# Single changes to a minibinder against a bacterial AAA+ ATPase domain-containing protein

Target sequence: MSSKIIAVWGGSNSGKSTFASNLACALSTRDQLVGLISSNLVFGELQIFFGQNVPPDKGLFRALSEDNPNIGEKFAESGESKNLFFLSAPTRYTGLLCDTVTLAQVEQMINAASVAFDILVIDEAAELTNPVSSVGLWLAETICTLHRPSISAQMWQQGVSDFVRELHIAEKQIHILQAPDGEFDDQTYREMTGLSFSFELPYVKRASELQNAGTPLYFHRDRACRDYGKVLEQIADRICGGGKP

Starting binder sequence: SRDERYRRALRRLLRMLEEADERGRPDLFGFLAIIAERNVPRFGFSDDPEVRELMREILDIIERHARRN

Predicted structure:
Amino acid sequence: MSSKIIAVWGGSNSGKSTFASNLACALSTRDQLVGLISSNLVFGELQIFFGQNVPPDKGLFRALSEDNPNIGEKFAESGESKNLFFLSAPTRYTGLLCDTVTLAQVEQMINAASVAFDILVIDEAAELTNPVSSVGLWLAETICTLHRPSISAQMWQQGVSDFVRELHIAEKQIHILQAPDGEFDDQTYREMTGLSFSFELPYVKRASELQNAGTPLYFHRDRACRDYGKVLEQIADRICGGGKP
Amino acid sequence: SRDERYRRALRRLLRMLEEADERGRPDLFGFLAIIAERNVPRFGFSDDPEVRELMREILDIIERHARRN
Repeated sequence: MSSKIIAVWGGSNSGKSTFASNLACALSTRDQLVGLISSNLVFGELQIFFGQNVPPDKGLFRALSEDNPNIGEKFAESGESKNLFFLSAPTRYTGLLCDTVTLAQVEQMINAASVAFDILVIDEAAELTNPVSSVGLWLAETICTLHRPSISAQMWQQGVSDFVRELHIAEKQIHILQAPDGEFDDQTYREMTGLSFSFELPYVKRASELQNAGTPLYFHRDRACRDYGKVLEQIADRICGGGKP
Repeated sequence: SRDERYRRALRRLLRMLEEADERGRPDLFGFLAIIAERNVPRFGFSDDPEVRELMREILDIIERHARRN
């Protein structure tokens, strides 16, 4: 009765938090109960993405600190999907607990959530000094690694490439290309990284503004959001084994 | 500052290694040890004495664990 654990990873400014929240939306439309876990120990950005508050008796730090077999009660409703719930820092959290998180707390939280949900999506910090991110990558069966081509993305990939091989997580990775604004030489990025990309997400103009308005891109009807959603459906098919009912 | 960010990151890494070692989790310790060694710059990192001490402590716990296992 354990869930499928999907990590979403990538360098800063890769678009991974936008992708993680929207992938969770796509997965939740397939008769799958989906838990989306934020690794943000500083503030609760998912509250903004879904337009939903996390009250003080719920959220990430309650889930981490309590020996609670009813972990599902710590997740907030996403609002847009009855099958999607999220775990993040609560409203008015000031970041004071970010250095108190232990490996045991994270493992216990993820294991408990695995009983409560069919699929866990963990939005990983780029930095592996965050225990939610390091344990999440260790436990995940699939790691969706997002790349927005740029010099900084290339440097990030070069910086992690040796240890993802040593850690034996490279074989779990699905590399996803996020189209940047305007023209960029994707061929140079592919050559410099040596990566093959299984999926390519289109550029969505004003993606941050749309996400910060409280409705995920997946539910917007304009052409760019629909094209983005089509790629999310392909990735969800890959994760679920082609399992649209 | 840069040194404050490095001190925070190194303290977290050390605590995670100490926890994994104390709990008798060699697979998790090995995973974290690789992360620590690749994320801790060896040279030109900082003149800060605490950063240098934390780096030494991280290498020491990794070496000690390797001798036992």

All structures and binding effects here are model predictions, and experiments could show something different.

## Design 1: L28Y

L28Y is predicted to weaken binding greatly. In the parent, Leu28 of the binder's second helix rests against the target's Trp138, but with tyrosine the binder has no reliable pose. The larger ring and its polar hydroxyl may not fit this hydrophobic spot. The change is dropped.

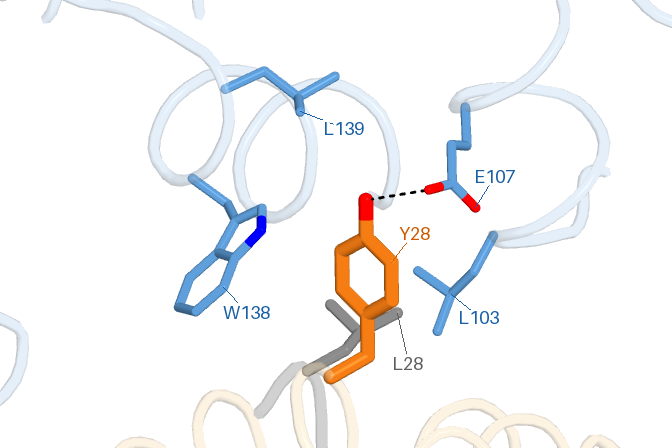
L28Y near target Leu103, Glu107, Trp138 and Leu139, with the old side chain gray, the new one orange and target residues blue. Here and below, any dashes link polar atoms that lie close in one sampled model; some don't hold up in repeat predictions, and the text doesn't count them.

## Design 2: A9N

For A9N, the predicted effect is strongly negative. Ala9, in the binder's first helix, touches the target's Thr129, and asparagine leaves the binder's placement uncertain. The gap probably suits only a small side chain, so alanine stays.

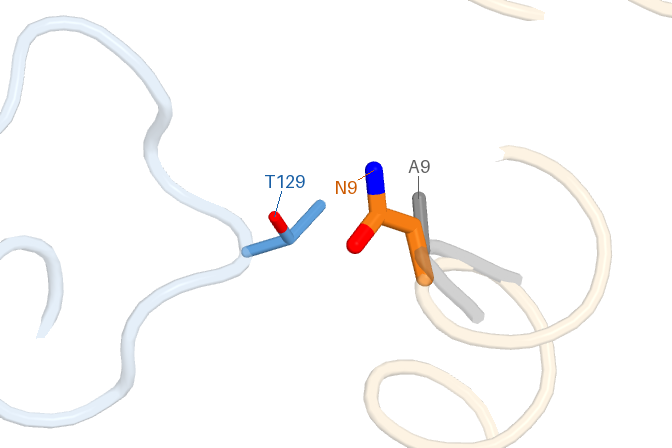
A9N laid onto the parent's pose, beside target Thr129.

## Design 3: R12A

Predicted affinity decreases sharply with R12A. Arg12, in the first helix, forms a salt bridge with the target's Asp99 and lies against Thr129. Without it, no convincing complex emerges, suggesting that this parent depends on those contacts. Arginine is retained.

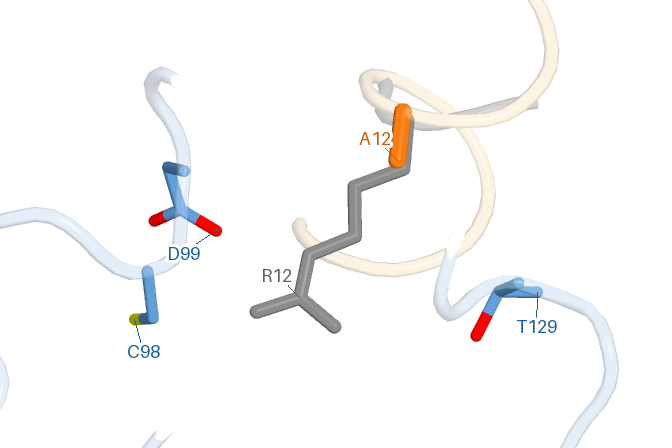
R12A laid onto the parent's pose, near target Cys98, Asp99 and Thr129.

## Design 4: R23Y

R23Y is computed to be unfavorable. Tyrosine preserves this first-helix position's contact with the target's Ala104, and also packs against and hydrogen bonds to Glu107. However, the binder's Ala9 loses touch with target Thr129. That loss, or the removal of positive charge near Glu107, may outweigh the gains. The parent stands.

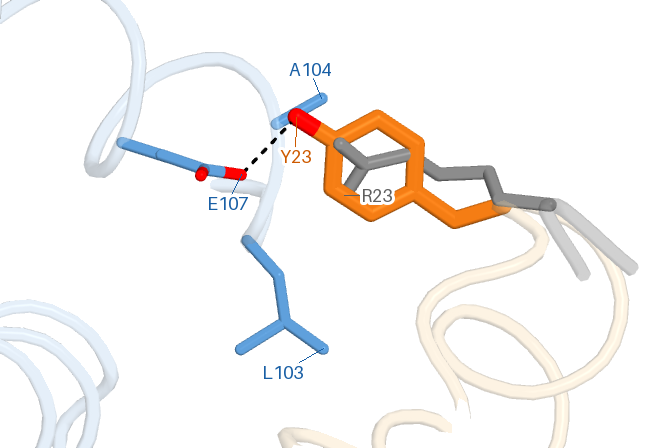
R23Y beside target Leu103, Ala104 and Glu107.

## Design 5: A9K

A9K is predicted to weaken binding substantially and is discarded. Replacing the methyl group that meets the target's Thr129 leaves no dependable pose. Lysine and asparagine are both larger and more polar than alanine, so either crowding or polarity could be responsible.

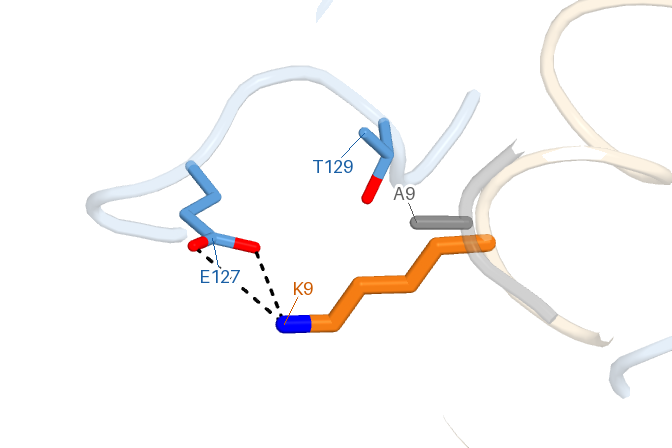
A9K near target Glu127 and Thr129.

## Design 6: R38W

R38W is predicted to strengthen binding. Arg38, in the second helix, lies against the target's Phe163 and pairs with Glu166. Tryptophan gives up that salt bridge and packs against Asp162 and Phe163. Its broad ring plausibly covers this partly aromatic surface better. This design becomes the parent.

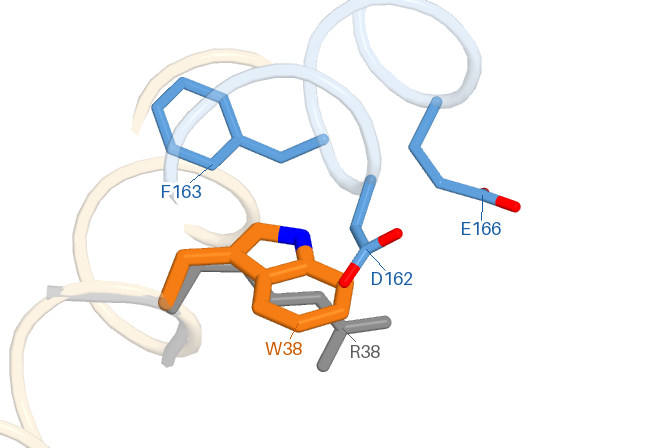
R38W with target Asp162, Phe163 and Glu166.

## Design 7: I34P

With I34P, predicted affinity increases. Ile34, in the second helix, contacts the target's Phe163, Glu166 and Leu167, and proline keeps the latter pair. Elsewhere, binder Leu28 reaches target Leu103, binder Phe31 meets Ile169, and binder Asn39 hydrogen bonds to the Glu127 backbone. Proline usually disrupts helices, but here a bend may seat neighboring residues better. It is carried forward.

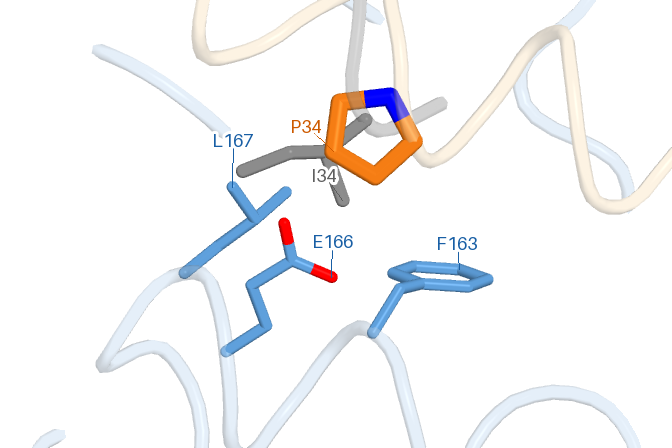
I34P against target Phe163, Glu166 and Leu167.

## Design 8: P41R

The predicted effect of P41R is positive, and it joins the parent. Neither proline nor arginine at this second-helix position contacts the target consistently. Farther away, binder Arg12 trades packing on target Thr129 for a hydrogen bond to its backbone. Removing proline might steady the helix, but the contacts offer no clear explanation.

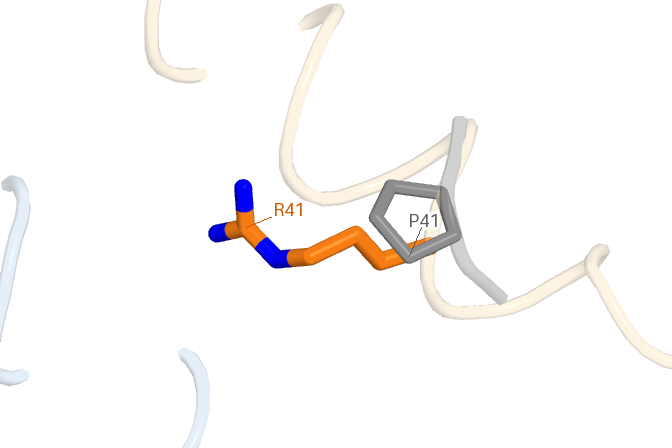
P41R, with no target residue close enough to be drawn.

## Design 9: R15Q

R15Q leaves predicted affinity essentially unchanged. Arg15, in the first helix, hydrogen bonds to the backbone of target Asp99, which glutamine only grazes. The bond from binder Arg12 to the Thr129 backbone also disappears. These bonds appear dispensable here, though the parent is kept.

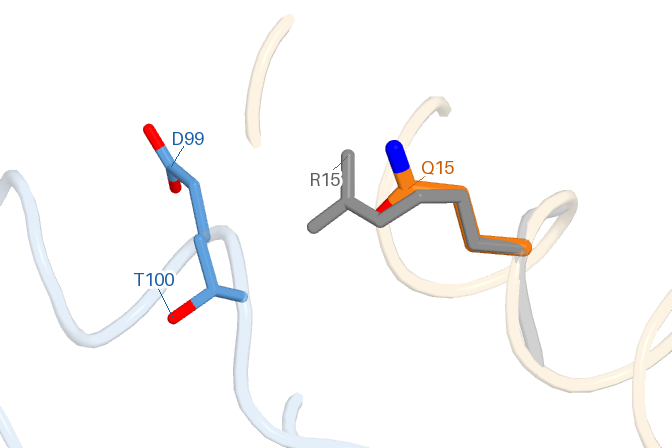
R15Q near target Asp99 and Thr100.

## Design 10: R12A

On the current parent, R12A is computed to be about neutral. Arg12's salt bridge with target Asp99, hydrogen bond to the Thr129 backbone and packing on Asn130 give way to a faint touch on Thr129. The same change was very costly in design 3, so the second-helix changes adopted since may have reduced the reliance on this arginine. Alanine is not adopted.

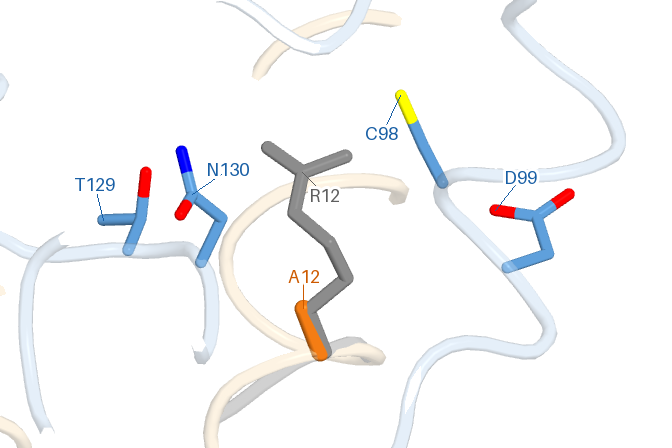
R12A near target Cys98, Asp99, Thr129 and Asn130.

## Design 11: W38Y

W38Y makes little difference to predicted binding. In this parent, Trp38 packs against the target's Glu127, Trp156, Gly159, Val160 and Phe163, and hydrogen bonds to the Gly159 backbone. Tyrosine loses that bond and the Trp156 contact, but keeps the other packing and hydrogen bonds to Glu127. Either aromatic ring seems adequate, and tryptophan remains.

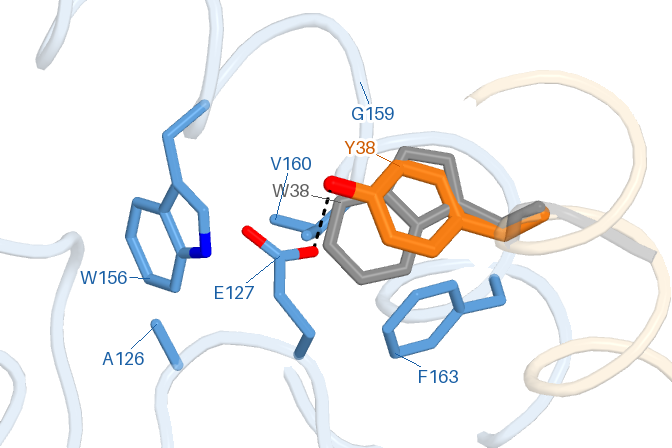
W38Y among target Ala126, Glu127, Trp156, Gly159, Val160 and Phe163.

## Design 12: E19M

E19M is computed to be highly unfavorable. Glu19, in the first helix, packs against the target's Thr102 and Leu103 and hydrogen bonds to the backbone of Leu103 and Ala104. A carboxylate suits the free amide groups at the start of a target helix. Methionine cannot replace it in that role, which likely explains why no reliable pose is found. Glutamate stays.

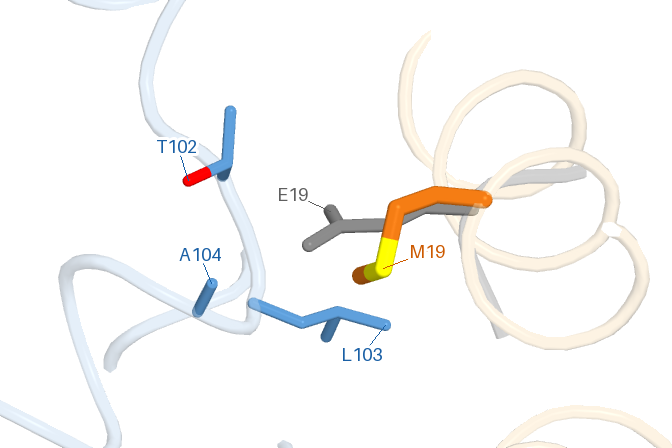
E19M laid onto the parent's pose, beside target Thr102, Leu103 and Ala104.

## Design 13: R12Q

Predicted affinity holds roughly steady with R12Q. Glutamine loses arginine's bonds to target Asp99 and Thr129, keeps the Asn130 contact and hydrogen bonds to the Cys98 backbone. As with alanine, this parent appears not to need the salt bridge. The change is not carried forward.

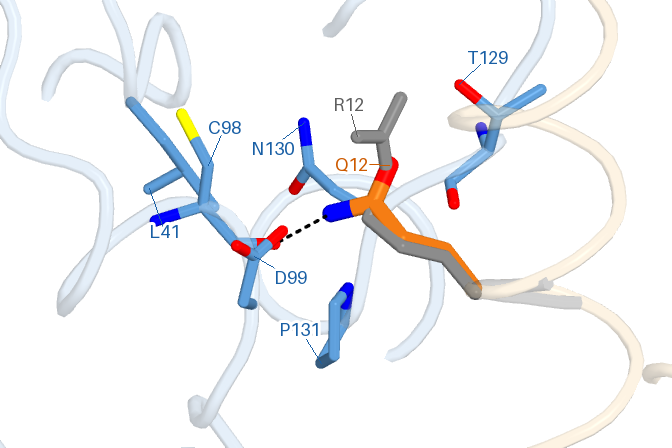
R12Q near target Cys98, Asp99, Thr129, Asn130 and Pro131.

## Design 14: L32I

The predicted effect of L32I is negligible. Both side chains pack against the target's Leu103 from the second helix, and their similar size and hydrophobicity probably make them interchangeable. The parent keeps leucine.

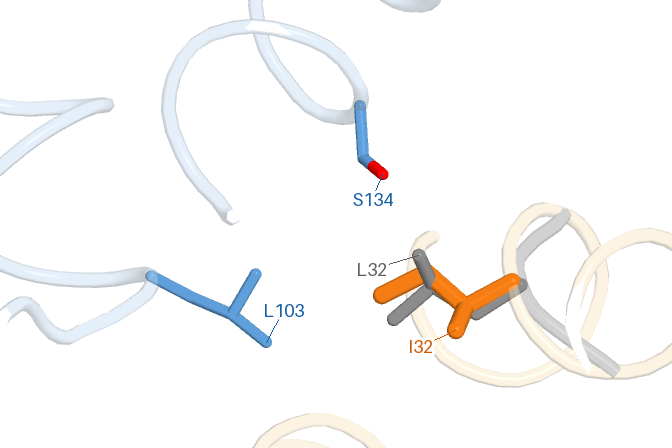
L32I beside target Leu103 and Ser134.

## Design 15: D27M

D27M brings a large decrease in predicted affinity and is dropped. Asp27, early in the second helix, lies against the target's Trp138, and methionine leaves the binding pose unresolved. That contact alone does not explain the loss, though aspartate may help stabilize the start of the binder's helix.

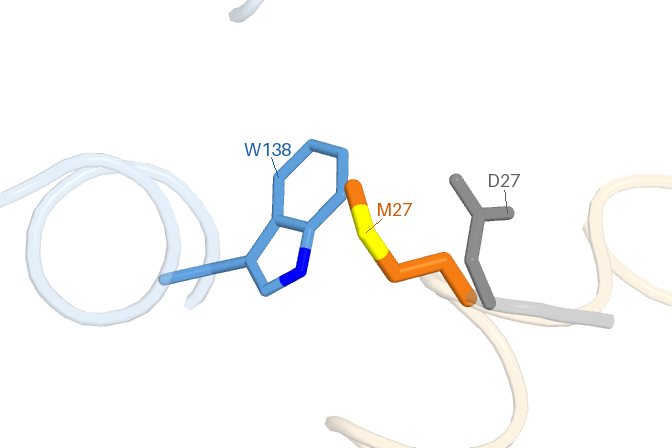
D27M laid onto the parent's pose, next to target Trp138.

## The final design

The best design is design 8, which carries R38W, I34P and P41R. It has a confidently modelled interface and is predicted to bind far more strongly than the starting binder.

Final binder sequence: SRDERYRRALRRLLRMLEEADERGRPDLFGFLAPIAEWNVRRFGFSDDPEVRELMREILDIIERHARRN

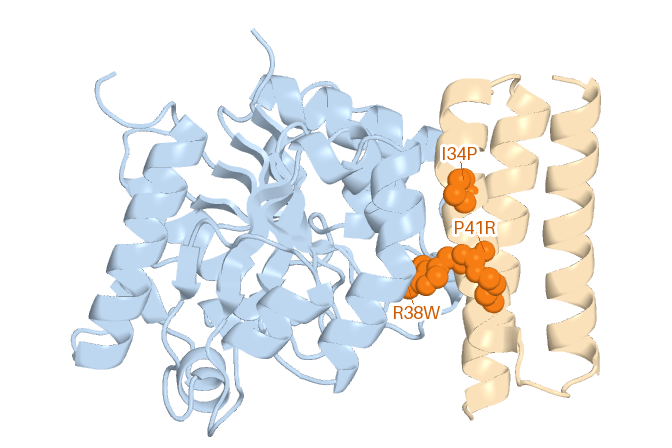
The final complex, with the target pale blue, the binder pale orange and the changed side chains as orange spheres.

## What the predictions favor against this target

The predictions favor a hydrophobic face on the binder's second helix. Leu28 meets target Trp138, Leu32 or isoleucine meets Leu103, and an aromatic ring at 38 covers Gly159, Val160 and Phe163. Binder Phe31 and Ile35, never varied, fill in against target Leu128, Leu137, Leu167 and Ile169. Proline at 34 and arginine at 41 are also favored, possibly through helix shape.

On the first helix, the models prefer a small Ala9 against target Thr129, Glu19 to accept hydrogen bonds from the Leu103 and Ala104 backbone, and Arg23 near Glu107. Binder Arg12 matters greatly in the starting design, but with the second-helix changes in place, either it or Arg15 can be replaced at little predicted cost.

The changes to avoid are larger polar residues at binder position 9, tyrosine at 23 or 28, and methionine in place of Glu19 or Asp27.